Interviewer: What is the target?

Designer: A DinB family protein from Gammaproteobacteria. The sequence in hand may be just one domain of it.

Interviewer: And the site?

Designer: A surface built mostly from helices, with loops alongside, mixing hydrophobic, polar and charged side chains. The binder is a 66-residue minibinder with two helices. All the structures and outcomes here are computed, so every statement about binding is a prediction rather than a measurement.

Interviewer: The target sequence is: MDINLLIKDSVSCLDQCEALLNMISEEAYVEQTQVSATIGTHMRHLLDRFQCLFSGQPYRTADYDARKRDKSIETNMAAARLVSVTLKRRLSDLWRHEKKGVGQRVELGVELSVRESVHHASPQISGSSNLQRELMGMITHGTHHLALMVMIGKQLRYELHKDFGKAPSTIVHERG

The starting binder is: MRTIREIIKSYSRDVKAVTEAAKKQFDKNVAAGDSEGNRKLLQALQKRLAKLMDEAMEQVDELLDE

Modelled complex:
Amino acid sequence: MDINLLIKDSVSCLDQCEALLNMISEEAYVEQTQVSATIGTHMRHLLDRFQCLFSGQPYRTADYDARKRDKSIETNMAAARLVSVTLKRRLSDLWRHEKKGVGQRVELGVELSVRESVHHASPQISGSSNLQRELMGMITHGTHHLALMVMIGKQLRYELHKDFGKAPSTIVHERG
Amino acid sequence: MRTIREIIKSYSRDVKAVTEAAKKQFDKNVAAGDSEGNRKLLQALQKRLAKLMDEAMEQVDELLDE
């Protein structure tokens, strides 16, 4: 159950990245300011964290060198779009119950729990808990960088929606 | 009165602090087998992050209106 909400929020984070990329110019994307790193740098930090999740998921083979290789995201909006779209497809695959006869993946959020994934560790290293922790970290990390990109975009005088950078559950709560 | 750079630094610091605290509590809840506690923790974290963001954005908007 909870894992599906985290996946939904992760996809929303990437949707907002793509929306931001559609609202700013290539010059704004790489503009150096005294406020913070460039929008492109923040975009790379966000997308690298998402890529790292899939590189080591579920087995924590996080490859920090792979993140460094993809620095084109910092300066190339088309590269960032491609990575974002690819990540959304991977997250959607985690969400889906399309394997035949296994429409129980959501109910078996336990499968992703990999309750015995670490066998040697106490219950919590049993995967499900660890995956939820990694998704939580990914969403908070991504939301943080989105907020920074929005603040930089405002500094550059782009008109950005006030709810940019918020998780869907947060947006509904704020309107309620 | 803060500059936008200072607003961003303060926001980033606060986000790191609440996120680190949430990660520690998450691990404790996992060790205790308390999955409902983790569900509530994630909701609370999202609300706190939204509040921090709203406060930071409001300060940025005030500076840009000057």
């Amino acid at each position: 159950m909870d894992i599906n909400l985290l996946i939904k929020d992760s996809v929303s984070c990437l949707d907002q990245c793509e929306a931001l990329l559609n609202m700013i110019s290539e010059e704004a994307y790489v503009e150096q300011t005294q406020v913070s790193a460039t929008i492109g740098t923040h975009m790379r930090h966000l997308l690298d964290r998402f890529q790292c999740l899939f590189s080591g998921q579920p087995y924590r083979t996080a490859d920090y060198d792979a993140r460094k290789r993809d620095k084109s995201i910092e300066t190339n909006m088309a590269a960032a779009r491609l990575v974002s779209v690819t990540l959304k497809r991977r997250l959607s695959d985690l969400w889906r119950h399309e394997k035949k006869g296994v429409g129980q993946r959501v109910e078996l959020g336990v499968e992703l729990s990999v309750r015995e994934s670490v066998h040697h560790a106490s219950p919590q290293i049993s995967g499900s808990s660890n995956l939820q922790r990694e998704l939580m970290g990914m969403i908070t990390h991504g939301t943080h960088h989105l907020a920074l990109m929005v603040m930089i975009g405002k500094q550059l005088r782009y008109e950005l929606h006030k709810d940019f950078g918020k998780a869907p559950s947060t947006i509904v709560h704020e309107r309620g | 009165m803060r500059t936008i750079r200072e607003i961003i630094k303060s926001y980033s610091r606060d986000v790191k602090a609440v996120t680190e605290a949430a990660k520690k509590q998450f691990d404790k809840n996992v060790a205790a087998g308390d999955s409902e506690g983790n569900r509530k923790l994630l909701q609370a974290l999202q609300k706190r992050l939204a509040k921090l963001m709203d406060e930071a954005m409001e300060q940025v908007d005030e500076l840009l209106d000057e």

Each round changes the best design so far, the parent, and is judged against it. To begin, does I to K at position 4 weaken or strengthen the association?

Designer: It is predicted to weaken it. Position 4 lies near the start of the binder's first helix, and the change swaps a branched hydrophobic side chain for a long, positively charged one. Neither version settles into a reliable placement on the target, so there are no contacts to explain the drop. The starting design remains the parent.

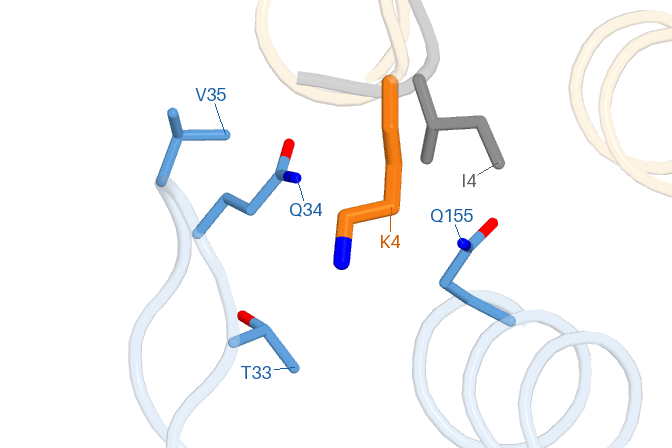
I to K at binder position 4 with target T33, Q34, V35 and Q155, showing the old side chain in gray, the new one in orange and target residues in blue. Each close-up shows one of several predicted models, with close polar atoms joined by dashes; a bond that most other predictions lack is treated as absent in the text.

Interviewer: Describe the effect of I to L at position 4 together with I to K at position 8.

Designer: Predicted affinity rises, and the binder now has a credible placement where it had none. L4 rests against the target's Q155. One turn along the first helix, K8 lies against target S36, L148 and M151 and hydrogen bonds to S36. Lysine plausibly suits this mixed patch because its carbon chain can cover hydrophobic residues while its tip reaches a polar one. The changes arrive together, so neither can claim the credit alone. Both are carried forward.

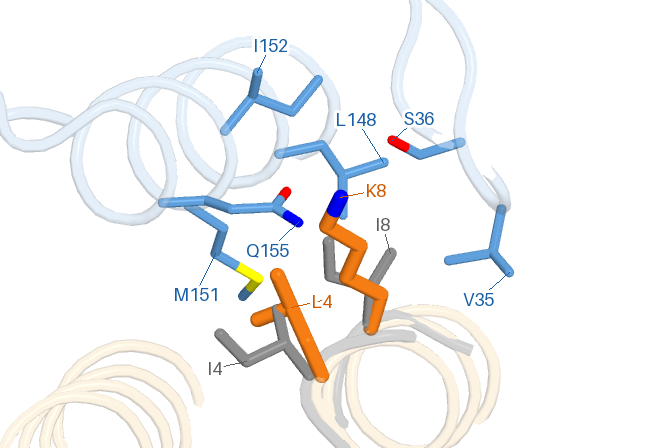
I to L at position 4 and I to K at position 8, with target S36, L148, M151 and Q155.

Interviewer: Were the binder to carry R to Q at position 5, how would it fare?

Designer: Likely on par with the parent. R5, in the first helix, leans on the target's V35, whereas the shorter, neutral glutamine only grazes target Q34. Elsewhere, binder D27 meets target R133 and binder M53 meets target K166. Either the V35 contact matters little or those additions offset its loss. R5 stays.

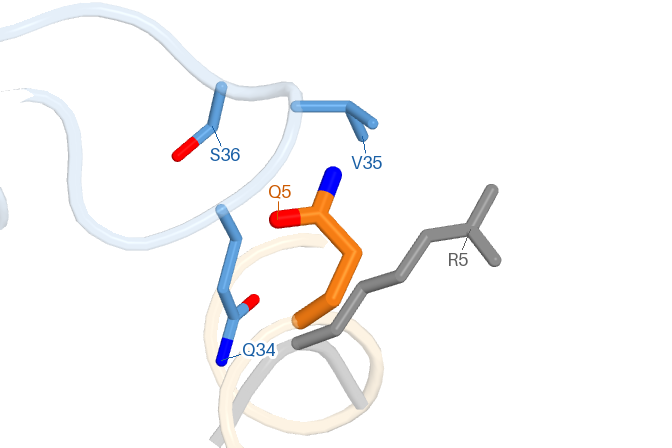
R to Q at position 5, with target Q34, V35 and S36.

Interviewer: If we change M to Q at position 53, do we lose affinity?

Designer: No, the prediction is a large gain. In the second helix, M53 sits against the target's A147 and G165. Glutamine keeps the A147 contact, lies against K166, and hydrogen bonds to the backbone of K162 and F164 in a target loop. It has nearly methionine's reach but ends in an amide, which probably satisfies backbone groups that methionine cannot. The gain comes even though binder D54 now sits near the like charge of target D163. Q53 joins the parent.

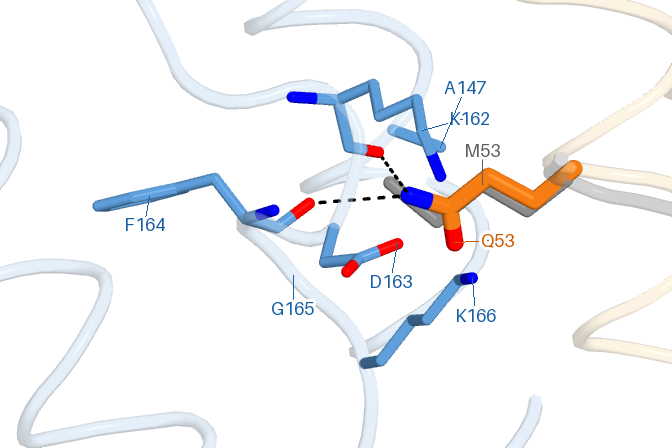
M to Q at position 53, with target A147, K162, F164, G165 and K166.

Interviewer: Does Q to H at position 46 weaken or strengthen the association?

Designer: It strengthens it, in the prediction. Q46, in the second helix, hydrogen bonds to the target's D9 and S169. Histidine keeps only the bond to S169. Its stiffer ring might fit the space better, but the contacts don't account for the improvement. H46 is carried forward.

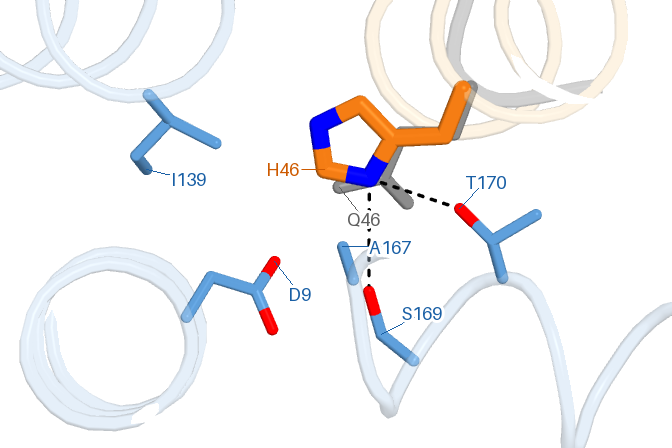
Q to H at position 46, with target D9, A167 and S169.

Interviewer: What happens to affinity with Q to N at position 43 plus D to E at position 61?

Designer: Predicted affinity falls sharply. Both are in the second helix, and each alters side chain length by one carbon. Q43 has no lasting contact with the target, while N43 hydrogen bonds to target T170. E61 keeps the salt bridge that D61 makes with target K154. Nothing there explains such a loss, and we can't pin it on either change alone. The parent keeps Q43 and D61.

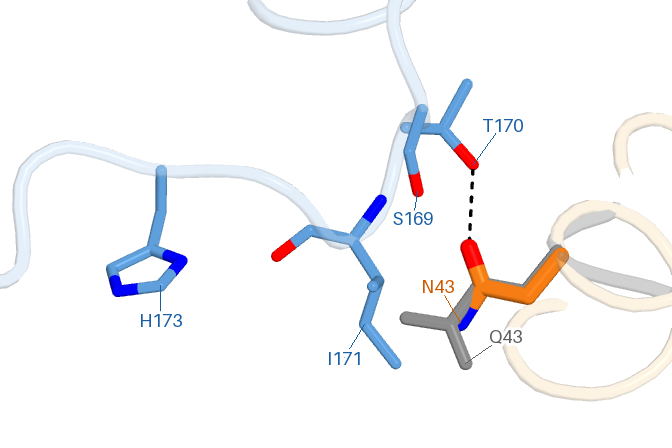
Q to N at position 43, with target S169, T170, I171 and H173.

Interviewer: How would the binder fare with Q to L at position 53?

Designer: Likely far worse than the parent. In the parent, Q53 touches the target's A147 and K166 and hydrogen bonds to the backbone of F164. With leucine, the binder no longer has a dependable placement at all. Leucine is branched and its side chain cannot hydrogen bond. Since methionine also trails glutamine, I infer that this spot needs a polar tip for the loop backbone. Q53 stays.

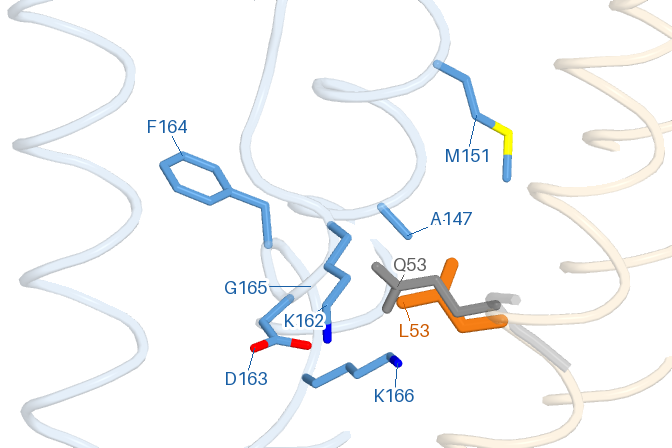
Q to L at position 53, with target A147, K162, F164 and K166.

Interviewer: If we change L to Y at position 42, does affinity suffer?

Designer: No, we are predicted to gain. L42, in the second helix, nestles among the target's M1, L6 and M136. Tyrosine keeps those, extends to target L5 and I139, and hydrogen bonds to target D9. Binder L45 also comes to rest on target T140. The larger ring probably fills this hydrophobic patch more completely, while the hydroxyl suits the acid beside it. Y42 goes into the parent.

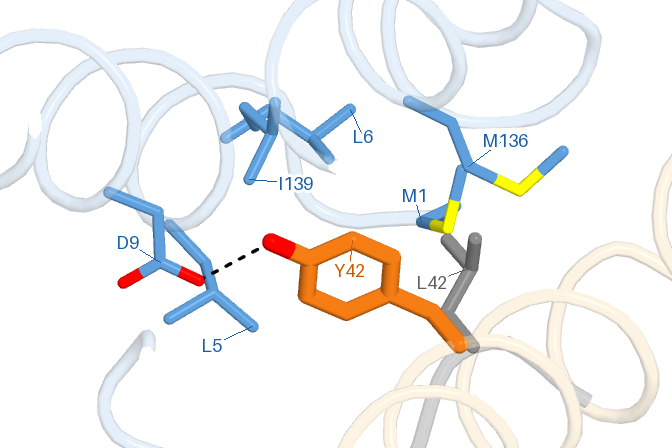
L to Y at position 42, with target M1, L5, L6, D9, M136 and I139.

Interviewer: Does L to F at position 4 loosen or tighten the association?

Designer: Neither, according to the prediction. Phenylalanine lies against the target's Q155 just as leucine does, and binder L64 loses its own contact with Q155. The extra bulk finds no new partner, which may be why it brings no benefit. L4 is retained.

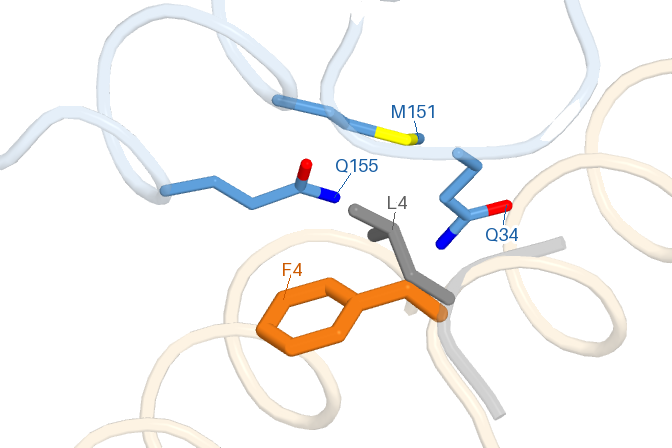
L to F at position 4, with target Q34, M151 and Q155.

Interviewer: Describe what M to T at position 57 does.

Designer: Predicted affinity holds steady. M57, in the second helix, spreads across the target's A147, V150, M151 and K154. The short threonine reaches only K154, though neighboring binder A56 now settles against target M151. That may partly compensate, but it also suggests that a residue with broad contact can still be replaceable. The parent keeps M57.

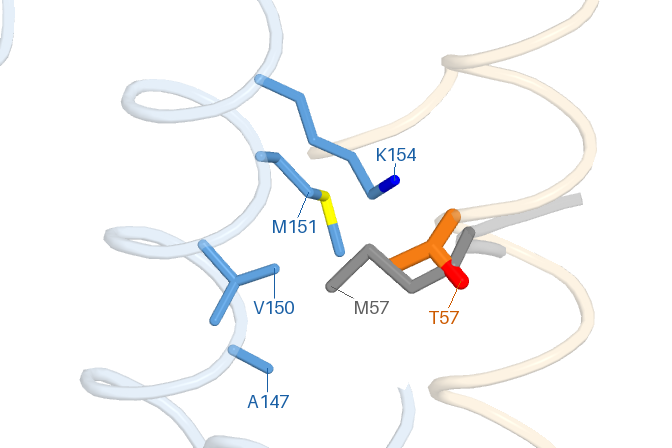
M to T at position 57, with target A147, V150, M151 and K154.

Interviewer: Suppose the binder carries Q to R at position 53. How does it compare?

Designer: Likely level with the parent. Like glutamine, arginine hydrogen bonds to the backbone of target F164, and it reaches that of K162 too. It loses the contact with target A147 and still lies against K166, now placing one positive charge near another. Binder H46 also picks up target T140. So glutamine and arginine, which both bond to the loop backbone, come out ahead of methionine and leucine. That points to backbone bonding as the key, with arginine's charge perhaps canceling any further benefit. Q53 remains.

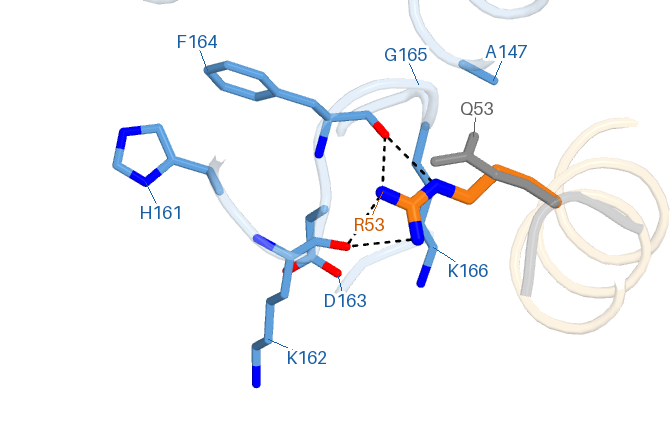
Q to R at position 53, with target A147, K162, F164 and K166.

Interviewer: If we change A to S at position 56, do we lose affinity?

Designer: Yes, predicted affinity falls. A56, in the second helix, just brushes the target's M151. Serine makes no consistent contact, and the binder sits differently on the target. A hydroxyl may be unwelcome beside that methionine, and serine favors helices less than alanine does, but with the whole pose shifted the cause is uncertain. A56 stays.

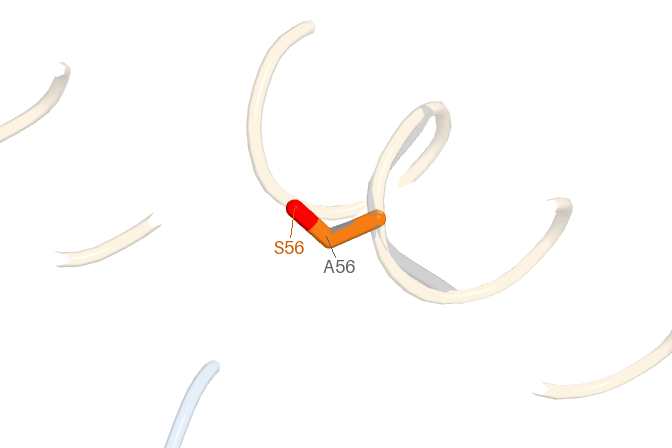
A to S at position 56, with the old binder laid onto the new pose and no target residue close enough to draw.

Interviewer: Does D to S at position 54 weaken or strengthen the association?

Designer: It is expected to do neither. D54, in the second helix, forms a salt bridge with the target's K166, and serine replaces that with a hydrogen bond to the same lysine. Binder K8 also regains its hydrogen bond to target S36. A neutral polar partner seems to be enough for K166. The parent keeps D54.

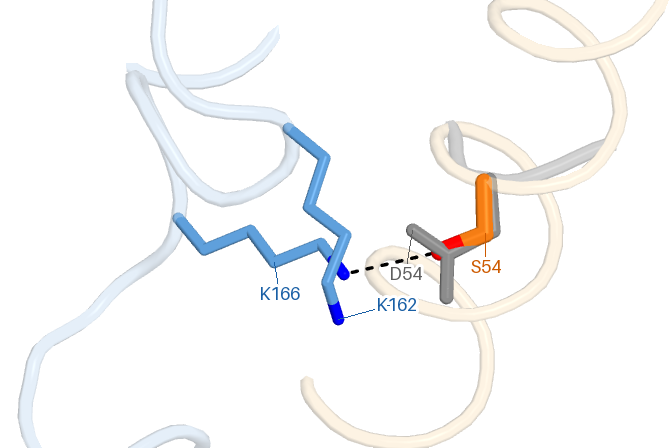
D to S at position 54, with target K162 and K166.

Interviewer: What about V to A at position 30?

Designer: Predicted affinity is about the same. V30, late in the first helix, only skims the target's L108 and N130, and the smaller alanine has no regular contact. There is apparently little to lose at this fringe of the interface. V30 is left in place.

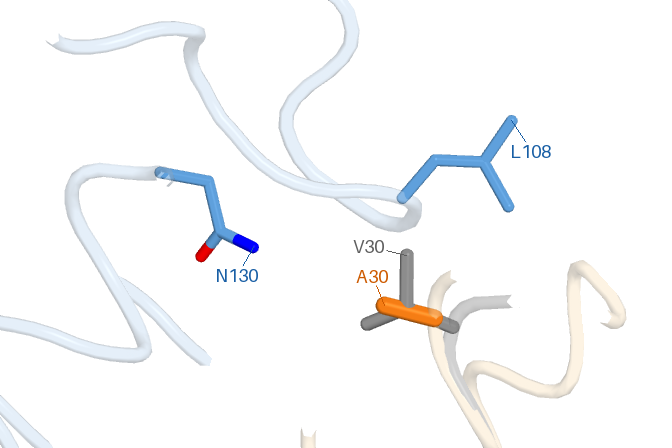
V to A at position 30, with target L108 and N130.

Interviewer: With L to A at position 64, how would the binder fare?

Designer: Likely on par with the parent. L64, near the end of the second helix, rests on the target's K154 and Q155, and alanine gives up both. Meanwhile, binder R5 hydrogen bonds to the backbone of target Q34, and binder Q53 to that of K162. Those bonds may make up the difference, or the helix end may simply contribute little. L64 stays.

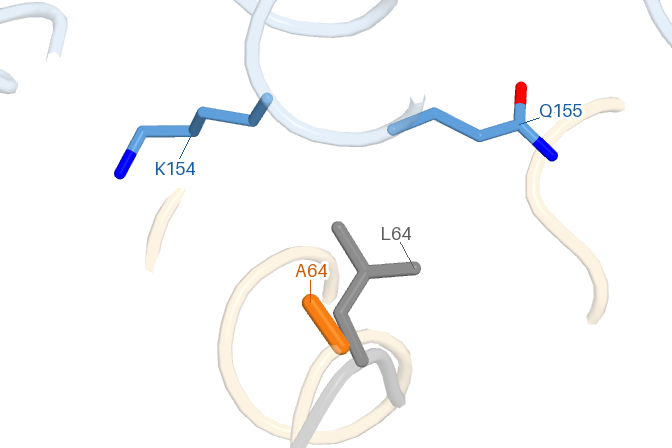
L to A at position 64, with target K154 and Q155.

Interviewer: Which design is best overall?

Designer: The parent that emerges from round 8, carrying L4, K8, Y42, H46 and Q53. It is predicted to bind far better than the start, and its modelled interface is a confident one.

Its sequence is: MRTLREIKKSYSRDVKAVTEAAKKQFDKNVAAGDSEGNRKLYQALHKRLAKLQDEAMEQVDELLDE

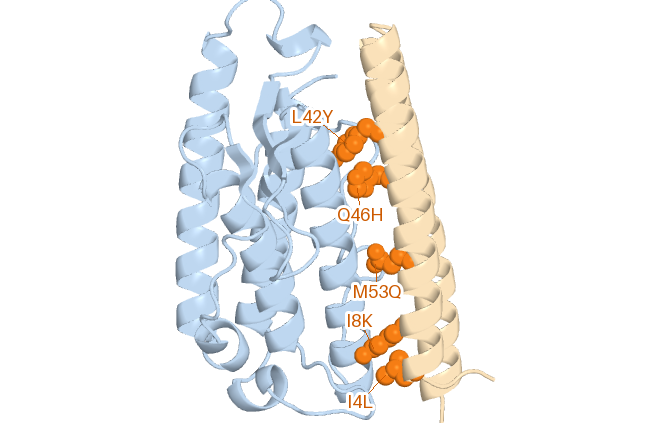
The whole final complex, with the target in pale blue, the binder in pale orange and the side chains that differ from the start as orange spheres.

Interviewer: So what does this target want from a binder?

Designer: The predictions most clearly favor a long side chain with a hydrogen-bonding tip at binder position 53, facing the target's loop backbone around F164. Glutamine and arginine both serve. At position 42 they favor tyrosine, covering the target's hydrophobic patch around L6, M136 and I139 while bonding to D9. They prefer histidine to glutamine at 46, which ends up against target A167, for reasons that are unclear. L4 and K8 help as a pair, beside target Q155, L148 and M151, and phenylalanine does as well at 4.

Other contacts come from binder residues that are never varied, so their importance is untested. Y11, S12 and V15 gather around target H144, F26 covers target M1 and M136, and D27 forms a salt bridge with target R133. Binder positions 5, 30, 54, 57 and 64 each tolerate the smaller residue tried there, taken one at a time.

The predictions argue against leucine or methionine at 53, serine at 56, and N43 combined with E61. Lysine at 4 also fares worse, though only in a design with no reliable placement. Above all, they favor covering the target's hydrophobic patch by L6 while giving its loop backbone a polar partner.